The target was a bacterial clan AA aspartic protease, and the binder was a nanobody (VHH) modelled against a site made of one helix and the neighbouring loops and strands. All structures and binding outcomes described here were computed, and none came from an experiment.

Target sequence: MEIRENIAIFNEWDEVLKKRGIISEVRKVEVEALVDTGAVMILISQDMKEHLGLEDKGKVIVVLADERRIELPKAGTVRVEVAGRSFSTDCLVGPPGCEVLVGHLILEALDLVLDLARGKVIPRPESPFLPTLKMK

Starting nanobody: QVQLQESGGGLVQAGGSLRLSCAASGSTSGIHIMGWYRQAPGKLRELVAAIILNRPDLYADSVKGRFTISRDNAKNTVYLQMNSLKAEDTAVYYCNAIKYLDSIETEYWGQGTQVTVSS

Residues are numbered sequentially along each chain, not by an antibody scheme. The target's helix presented a hydrophobic face of W13, V16 and L17, extended by I22 and I23 in the adjoining loop and bordered by the charged E12, D14, K19, R20, R27 and E55. All three CDR loops of the nanobody met W13. Each candidate was made from the running best, initially this starting design, and compared with it.

The first candidate carried R55Y+Y100W. In CDR2, R55 had formed a salt bridge with target D14 and lain against L17 and I23, close to the like charge of R27. In CDR3, Y100 had hydrogen-bonded to target E12 and touched W13 and V16. The pair was predicted to bind better and became the running best. Y55 hydrogen-bonded to D14 and R27 while keeping the hydrophobic contacts, and W100 spread across target E12, W13, V16 and T77. Relief of charge repulsion and a broader aromatic surface may both have helped.

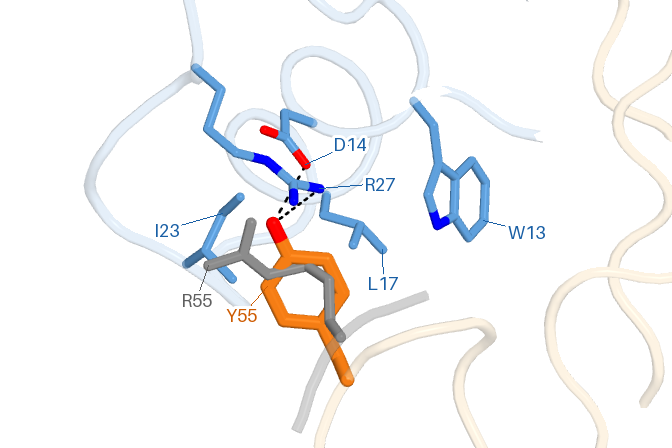
R55Y, with the old side chain in gray, the new one in orange, and target W13, D14, L17, I23 and R27 in blue. The close-ups each come from a single predicted structure, whose polar contacts are dashed; the discussion ignores those that don't recur across predictions.

Y55N replaced the tyrosine that linked target D14 and R27 and rested on L17 and I23. Predicted binding worsened. The asparagine only grazed these residues, probably being too short to span them, and a new hydrogen bond from binder N54 to the backbone of target G53 did not compensate.

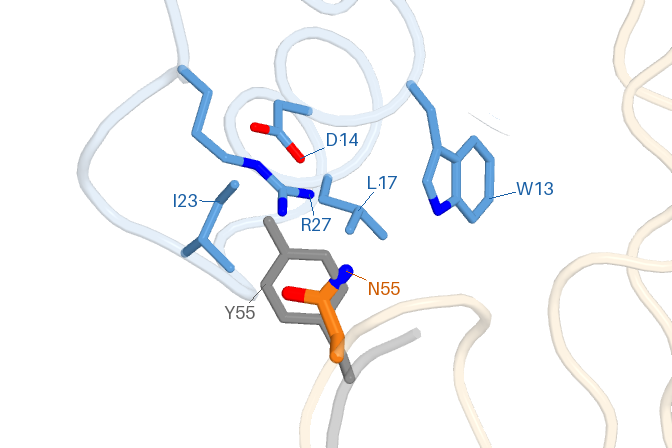
Y55N beside target W13, D14, L17, I23 and R27.

I33E+Y55Q changed the same tyrosine along with I33 of CDR1, which had leaned on target W13. This candidate was predicted to bind far worse, and no reliable pose emerged. Placing a charge beside a hydrophobic patch while removing an aromatic ring was a plausible cause, although the effects could not be separated.

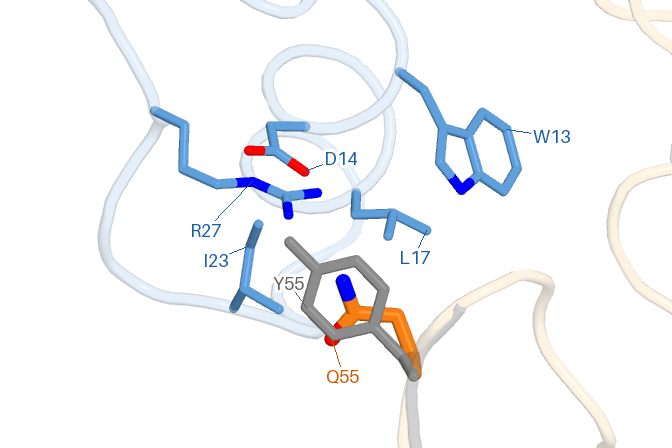
Y55Q laid onto the earlier design's pose, near target W13, D14, L17, I23 and R27.

In CDR3, S103H exchanged a serine that hydrogen-bonded to target E12. The result was predicted to bind worse. Histidine kept that bond and also reached target T77 and S88, so the contacts did not explain the decline.

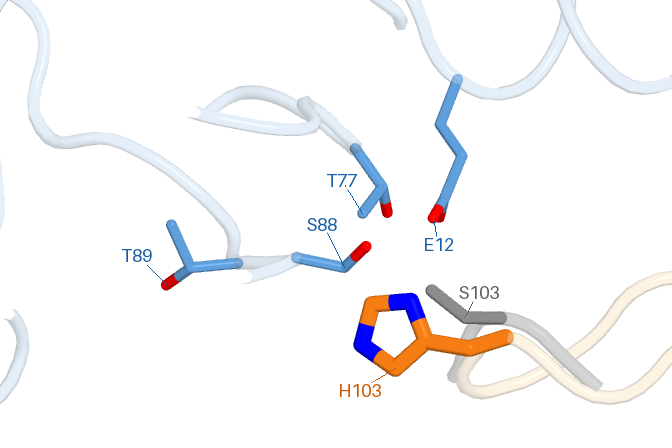
S103H with target E12, T77, S88 and T89.

I33T+Y55N put small polar residues in place of the isoleucine on target W13 and the tyrosine between target D14 and R27. Binding was predicted to be worse. Neither new side chain made much contact, and binder W100 lost target T77, although binder N54 gained hydrogen bonds to target R27 and G53. Since Y55N had been unfavorable alone, the threonine's share remained uncertain.

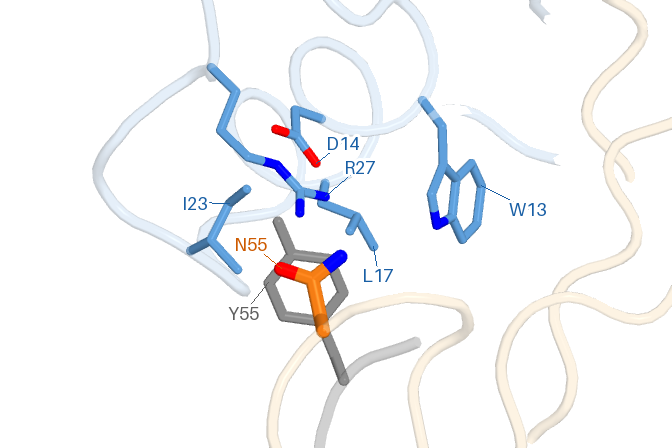
Y55N, made together with I33T, near target W13, D14, L17, I23 and R27.

I33M offered target W13 a longer, unbranched side chain in place of the isoleucine that had touched it. The candidate was predicted to bind better, and the edit was carried forward. M33 reached both W13 and I22 of the target, suggesting that a flexible hydrophobic chain fitted this space well. Contacts in CDR2 shifted too: I52 moved from target I22 to W13, N54 hydrogen-bonded to target R27 and G53, and Y55 gave up its bond to target D14 and its contact with L17.

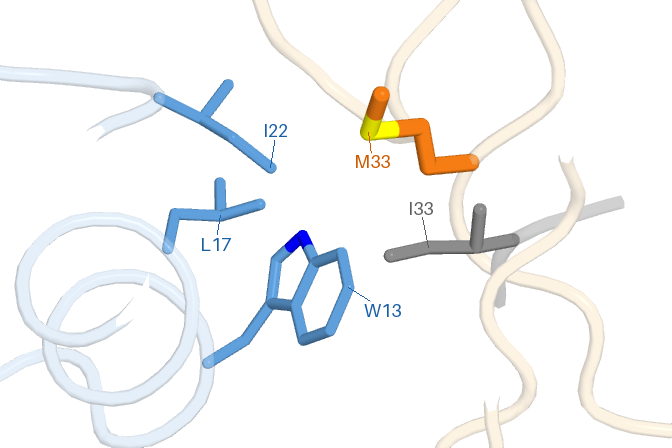
I33M among target W13, L17 and I22.

M33V+E105Y altered that methionine, on target W13 and I22, and a CDR3 glutamate that touched target V16 and formed salt bridges with K19 and R20. The prediction was for worse binding. V33 met only target L17, while Y105 lay against W13, V16 and R20 without the salt bridges, and binder S103 lost its bond to target E12. Shorter reach and lost charge pairing could each have contributed.

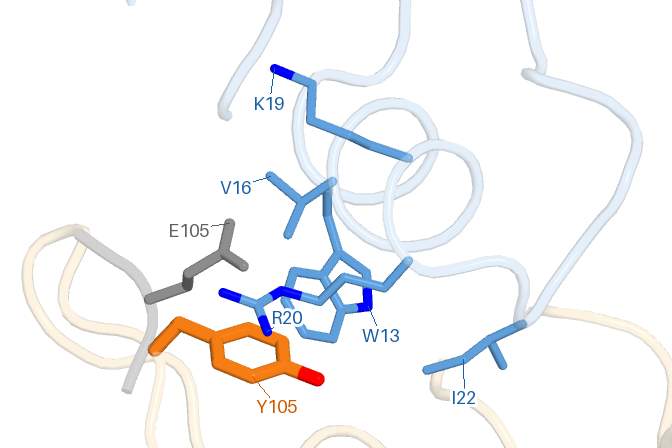
E105Y against target W13, V16, K19, R20 and I22.

Y55V substituted a small aliphatic residue for the ring, which by now rested on target I23 and R27. It was predicted to bind worse. Valine scarcely reached the target, which implied, as asparagine had, that size mattered here.

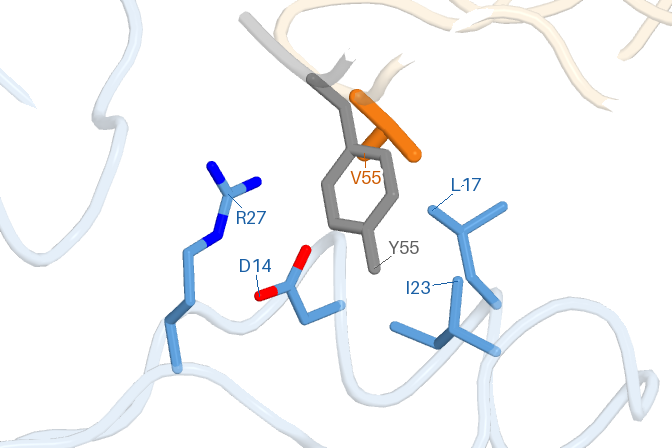
Y55V near target D14, L17, I23 and R27.

L53I rearranged the branching of a CDR2 leucine that lay against target E55. Predicted binding was about the same, and the running best kept its leucine. I53 touched target W13 as well as E55, and binder H32 also settled against E55, but these additions brought no evident benefit.

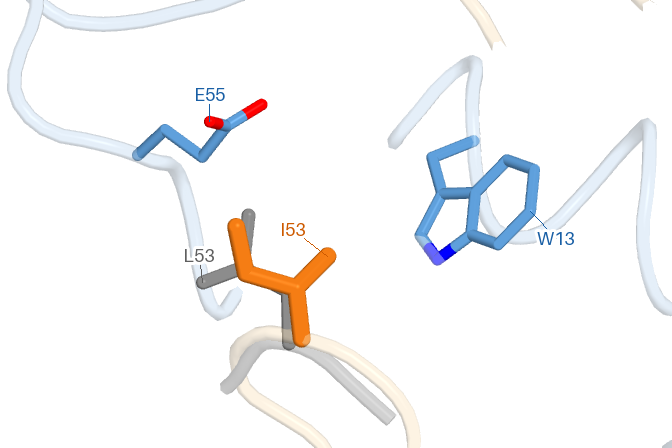
L53I with target W13 and E55.

M33I+E105F restored isoleucine where methionine had contacted target W13 and I22, and replaced the glutamate paired with target K19 and R20. This combination was predicted to bind far worse and could not be placed with confidence. Because the earlier running best had accommodated I33, suspicion fell mainly on the phenylalanine, which offered the basic residues no countercharge.

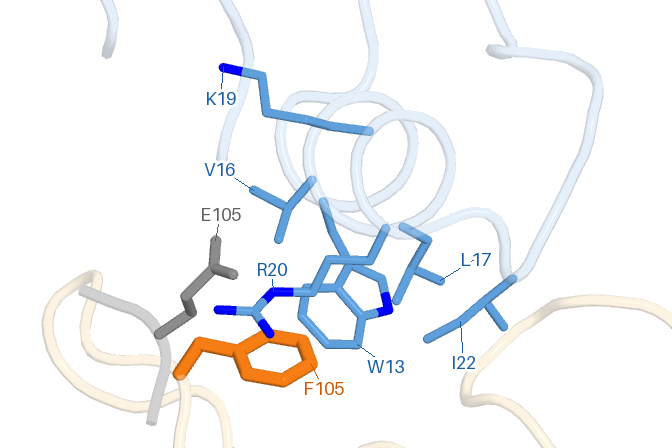
E105F with target W13, V16, L17, K19, R20 and I22.

Y55V+I98N changed the tyrosine on target I23 and R27 together with a CDR3 isoleucine on target W13 and R20. Far worse binding was predicted, with no dependable pose. Y55V alone had cost less, so I98N probably added to the damage by putting a polar amide where a hydrophobic side chain had covered W13.

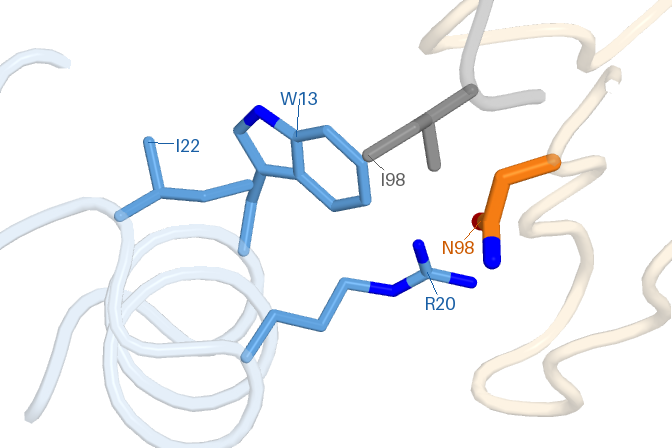
I98N beside target W13, R20 and I22.

W100A+S103R replaced the tryptophan spanning target E12, W13, V16 and T77, and the serine bonded to E12. The candidate was predicted to bind worse. A100 retained only W13, R103 found no stable partner, and binder M33 and I52 lost their hold on W13. The large ring may have helped to seat the surrounding loops, though its removal was not tested alone.

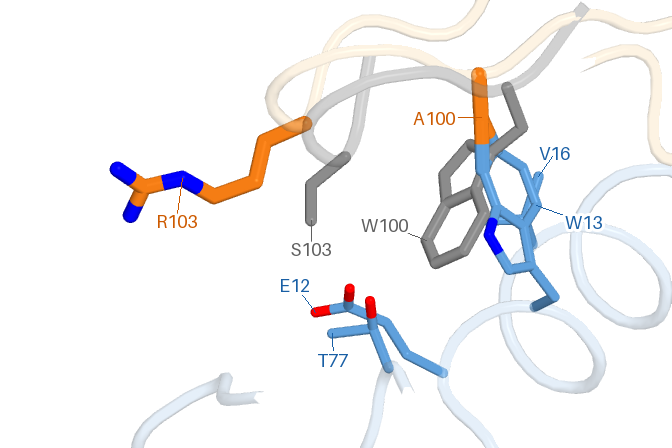
W100A+S103R with target E12, W13, V16 and T77.

In CDR2, L53Q+Y55K exchanged the leucine on target E55 and the tyrosine on target I23 and R27. Predicted binding was worse. Q53 hydrogen-bonded to target W13 and E55, and K55 formed a salt bridge with D14 while touching L17 and I23. However, the lysine brought positive charge back beside target R27, and binder N54 lost a bond to the backbone of target L54. These costs may have outweighed the new polar contacts.

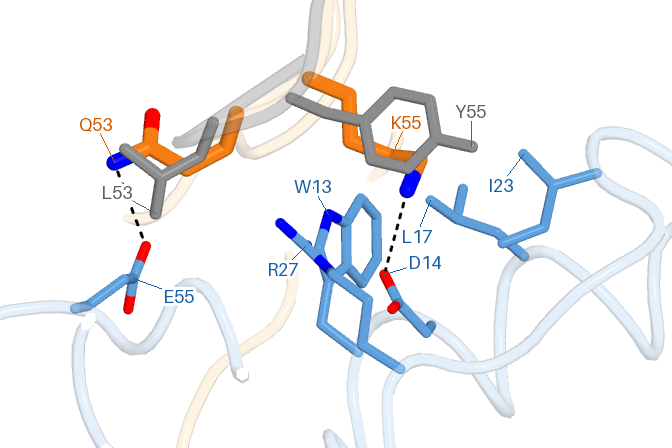
L53Q+Y55K among target W13, D14, L17, I23, R27 and E55.

S103R+E105D lengthened the residue bonded to target E12 and shortened the acid that met target V16, K19 and R20. It was predicted to bind better and became the running best. R103 formed a salt bridge with E12 and a hydrogen bond to target S88. D105 kept V16 and the R20 salt bridge but released K19, and binder I98 lost contact with R20. Arginine had found no partner alongside A100, so its engagement here probably depended on its neighbours, perhaps W100 or the shorter acid. Neither edit could be credited alone.

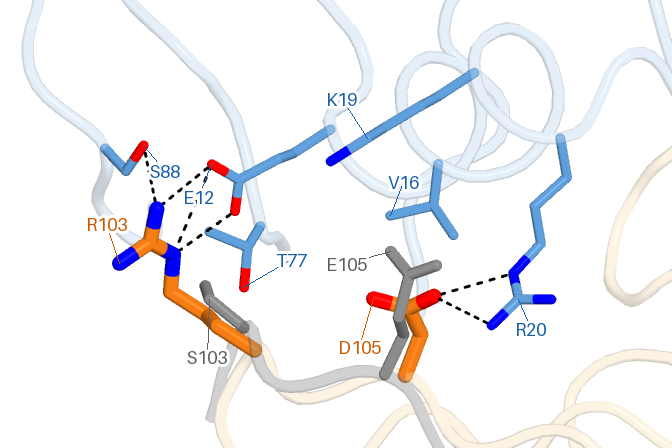
S103R+E105D with target E12, V16, K19, R20, T77 and S88.

H32D placed an acid in CDR1, where histidine had touched target W13 and hydrogen-bonded to target E55. The candidate was predicted to bind far worse. D32 still touched W13, but the bond to E55 disappeared, as did bonds from binder N54 to target R27 and L54. Repulsion between the aspartate and E55 may have unsettled the adjacent loop.

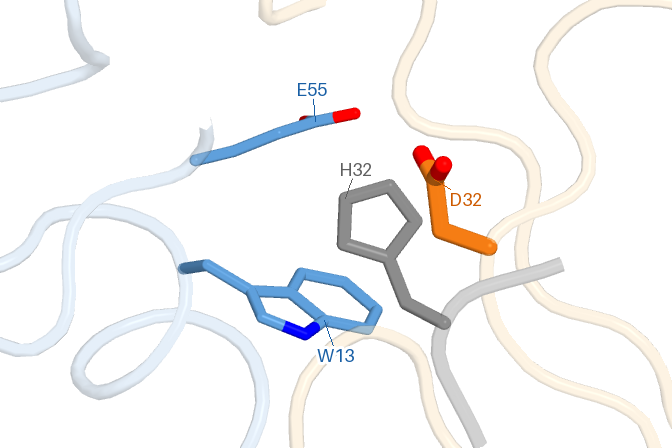
H32D beside target W13 and E55.

H32N put a neutral amide in place of the same histidine, between target W13 and E55. Binding was predicted to be worse. Asparagine kept W13 and lacked the bond to E55, but spared the N54 contacts. Together, the two substitutions suggested that losing the histidine's bond was costly and that a negative charge compounded the loss.

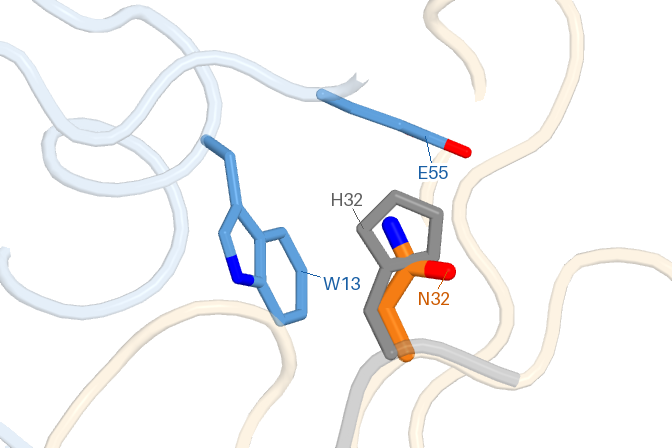
H32N beside target W13 and E55.

M33Q+R103Y replaced the methionine on target W13 and I22 and the arginine engaged with target E12 and S88. The prediction was for far worse binding, and no trustworthy pose was obtained. Added polarity at the hydrophobic patch and the removal of a salt bridge were both possible reasons.

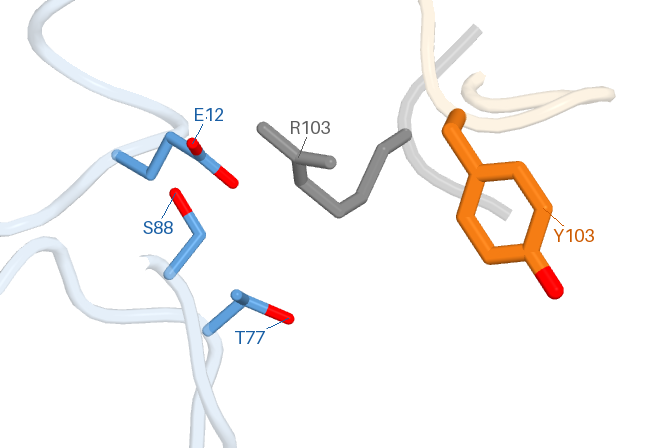
R103Y laid onto the earlier design's pose, near target E12, T77 and S88.

L53Y+D105T changed the leucine against target E55 and the aspartate that touched target V16 and paired with R20. This candidate was predicted to bind worse. Y53 simply retained E55, while T105 touched R20 without a salt bridge and no longer reached V16. Binder E107 also stopped packing against R20. The loss of the acid was a likely contributor, although the tyrosine could not be excluded.

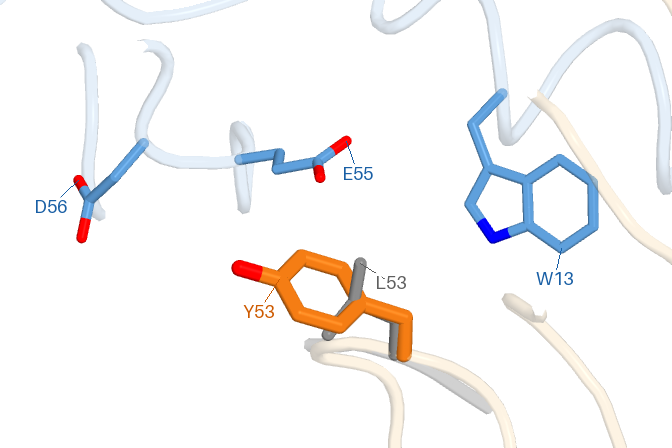
L53Y near target W13, E55 and D56.

The best design overall therefore carried I33M+R55Y+Y100W+S103R+E105D. It was predicted to bind far better than the starting nanobody, and its interface was modelled with confidence.

Final nanobody: QVQLQESGGGLVQAGGSLRLSCAASGSTSGIHMMGWYRQAPGKLRELVAAIILNYPDLYADSVKGRFTISRDNAKNTVYLQMNSLKAEDTAVYYCNAIKWLDRIDTEYWGQGTQVTVSS

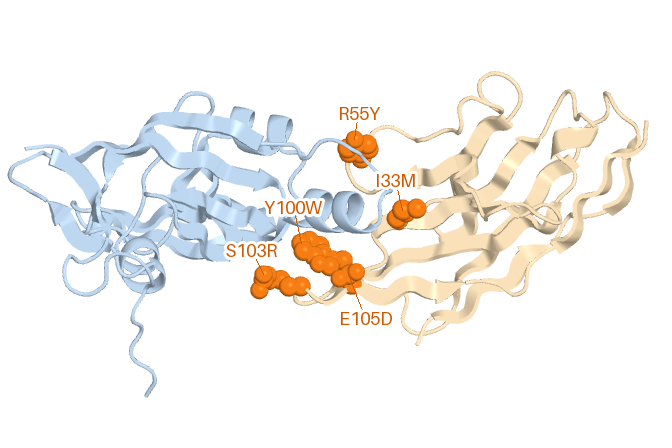
The whole final complex, with the target in pale blue, the binder in pale orange, and side chains that differ from the start as orange spheres.

For this target, the predictions favored a hydrophobic enclosure around W13, built from binder H32, M33, I52, I98 and W100. Position 33 did best with a long, flexible, nonpolar side chain, while paired edits pointed less directly to an aliphatic residue at 98 and a large aromatic at 100. At binder position 55, the preference was for an uncharged ring long enough to reach target I23 and R27. Position 53 accepted leucine or isoleucine.

Around that centre, the predictions favored matched polar partners: binder H32 with target E55, binder N54 with the backbone of target G53 and L54, binder R103 with target E12 and S88, and binder D105 and E107 with target R20. They argued against short or positively charged residues at binder position 55, an acid at 32, and combinations that made 33 or 98 polar or removed the acid at 105. Additional contacts alone were an unreliable guide, since several candidates gained them without any improvement in predicted binding.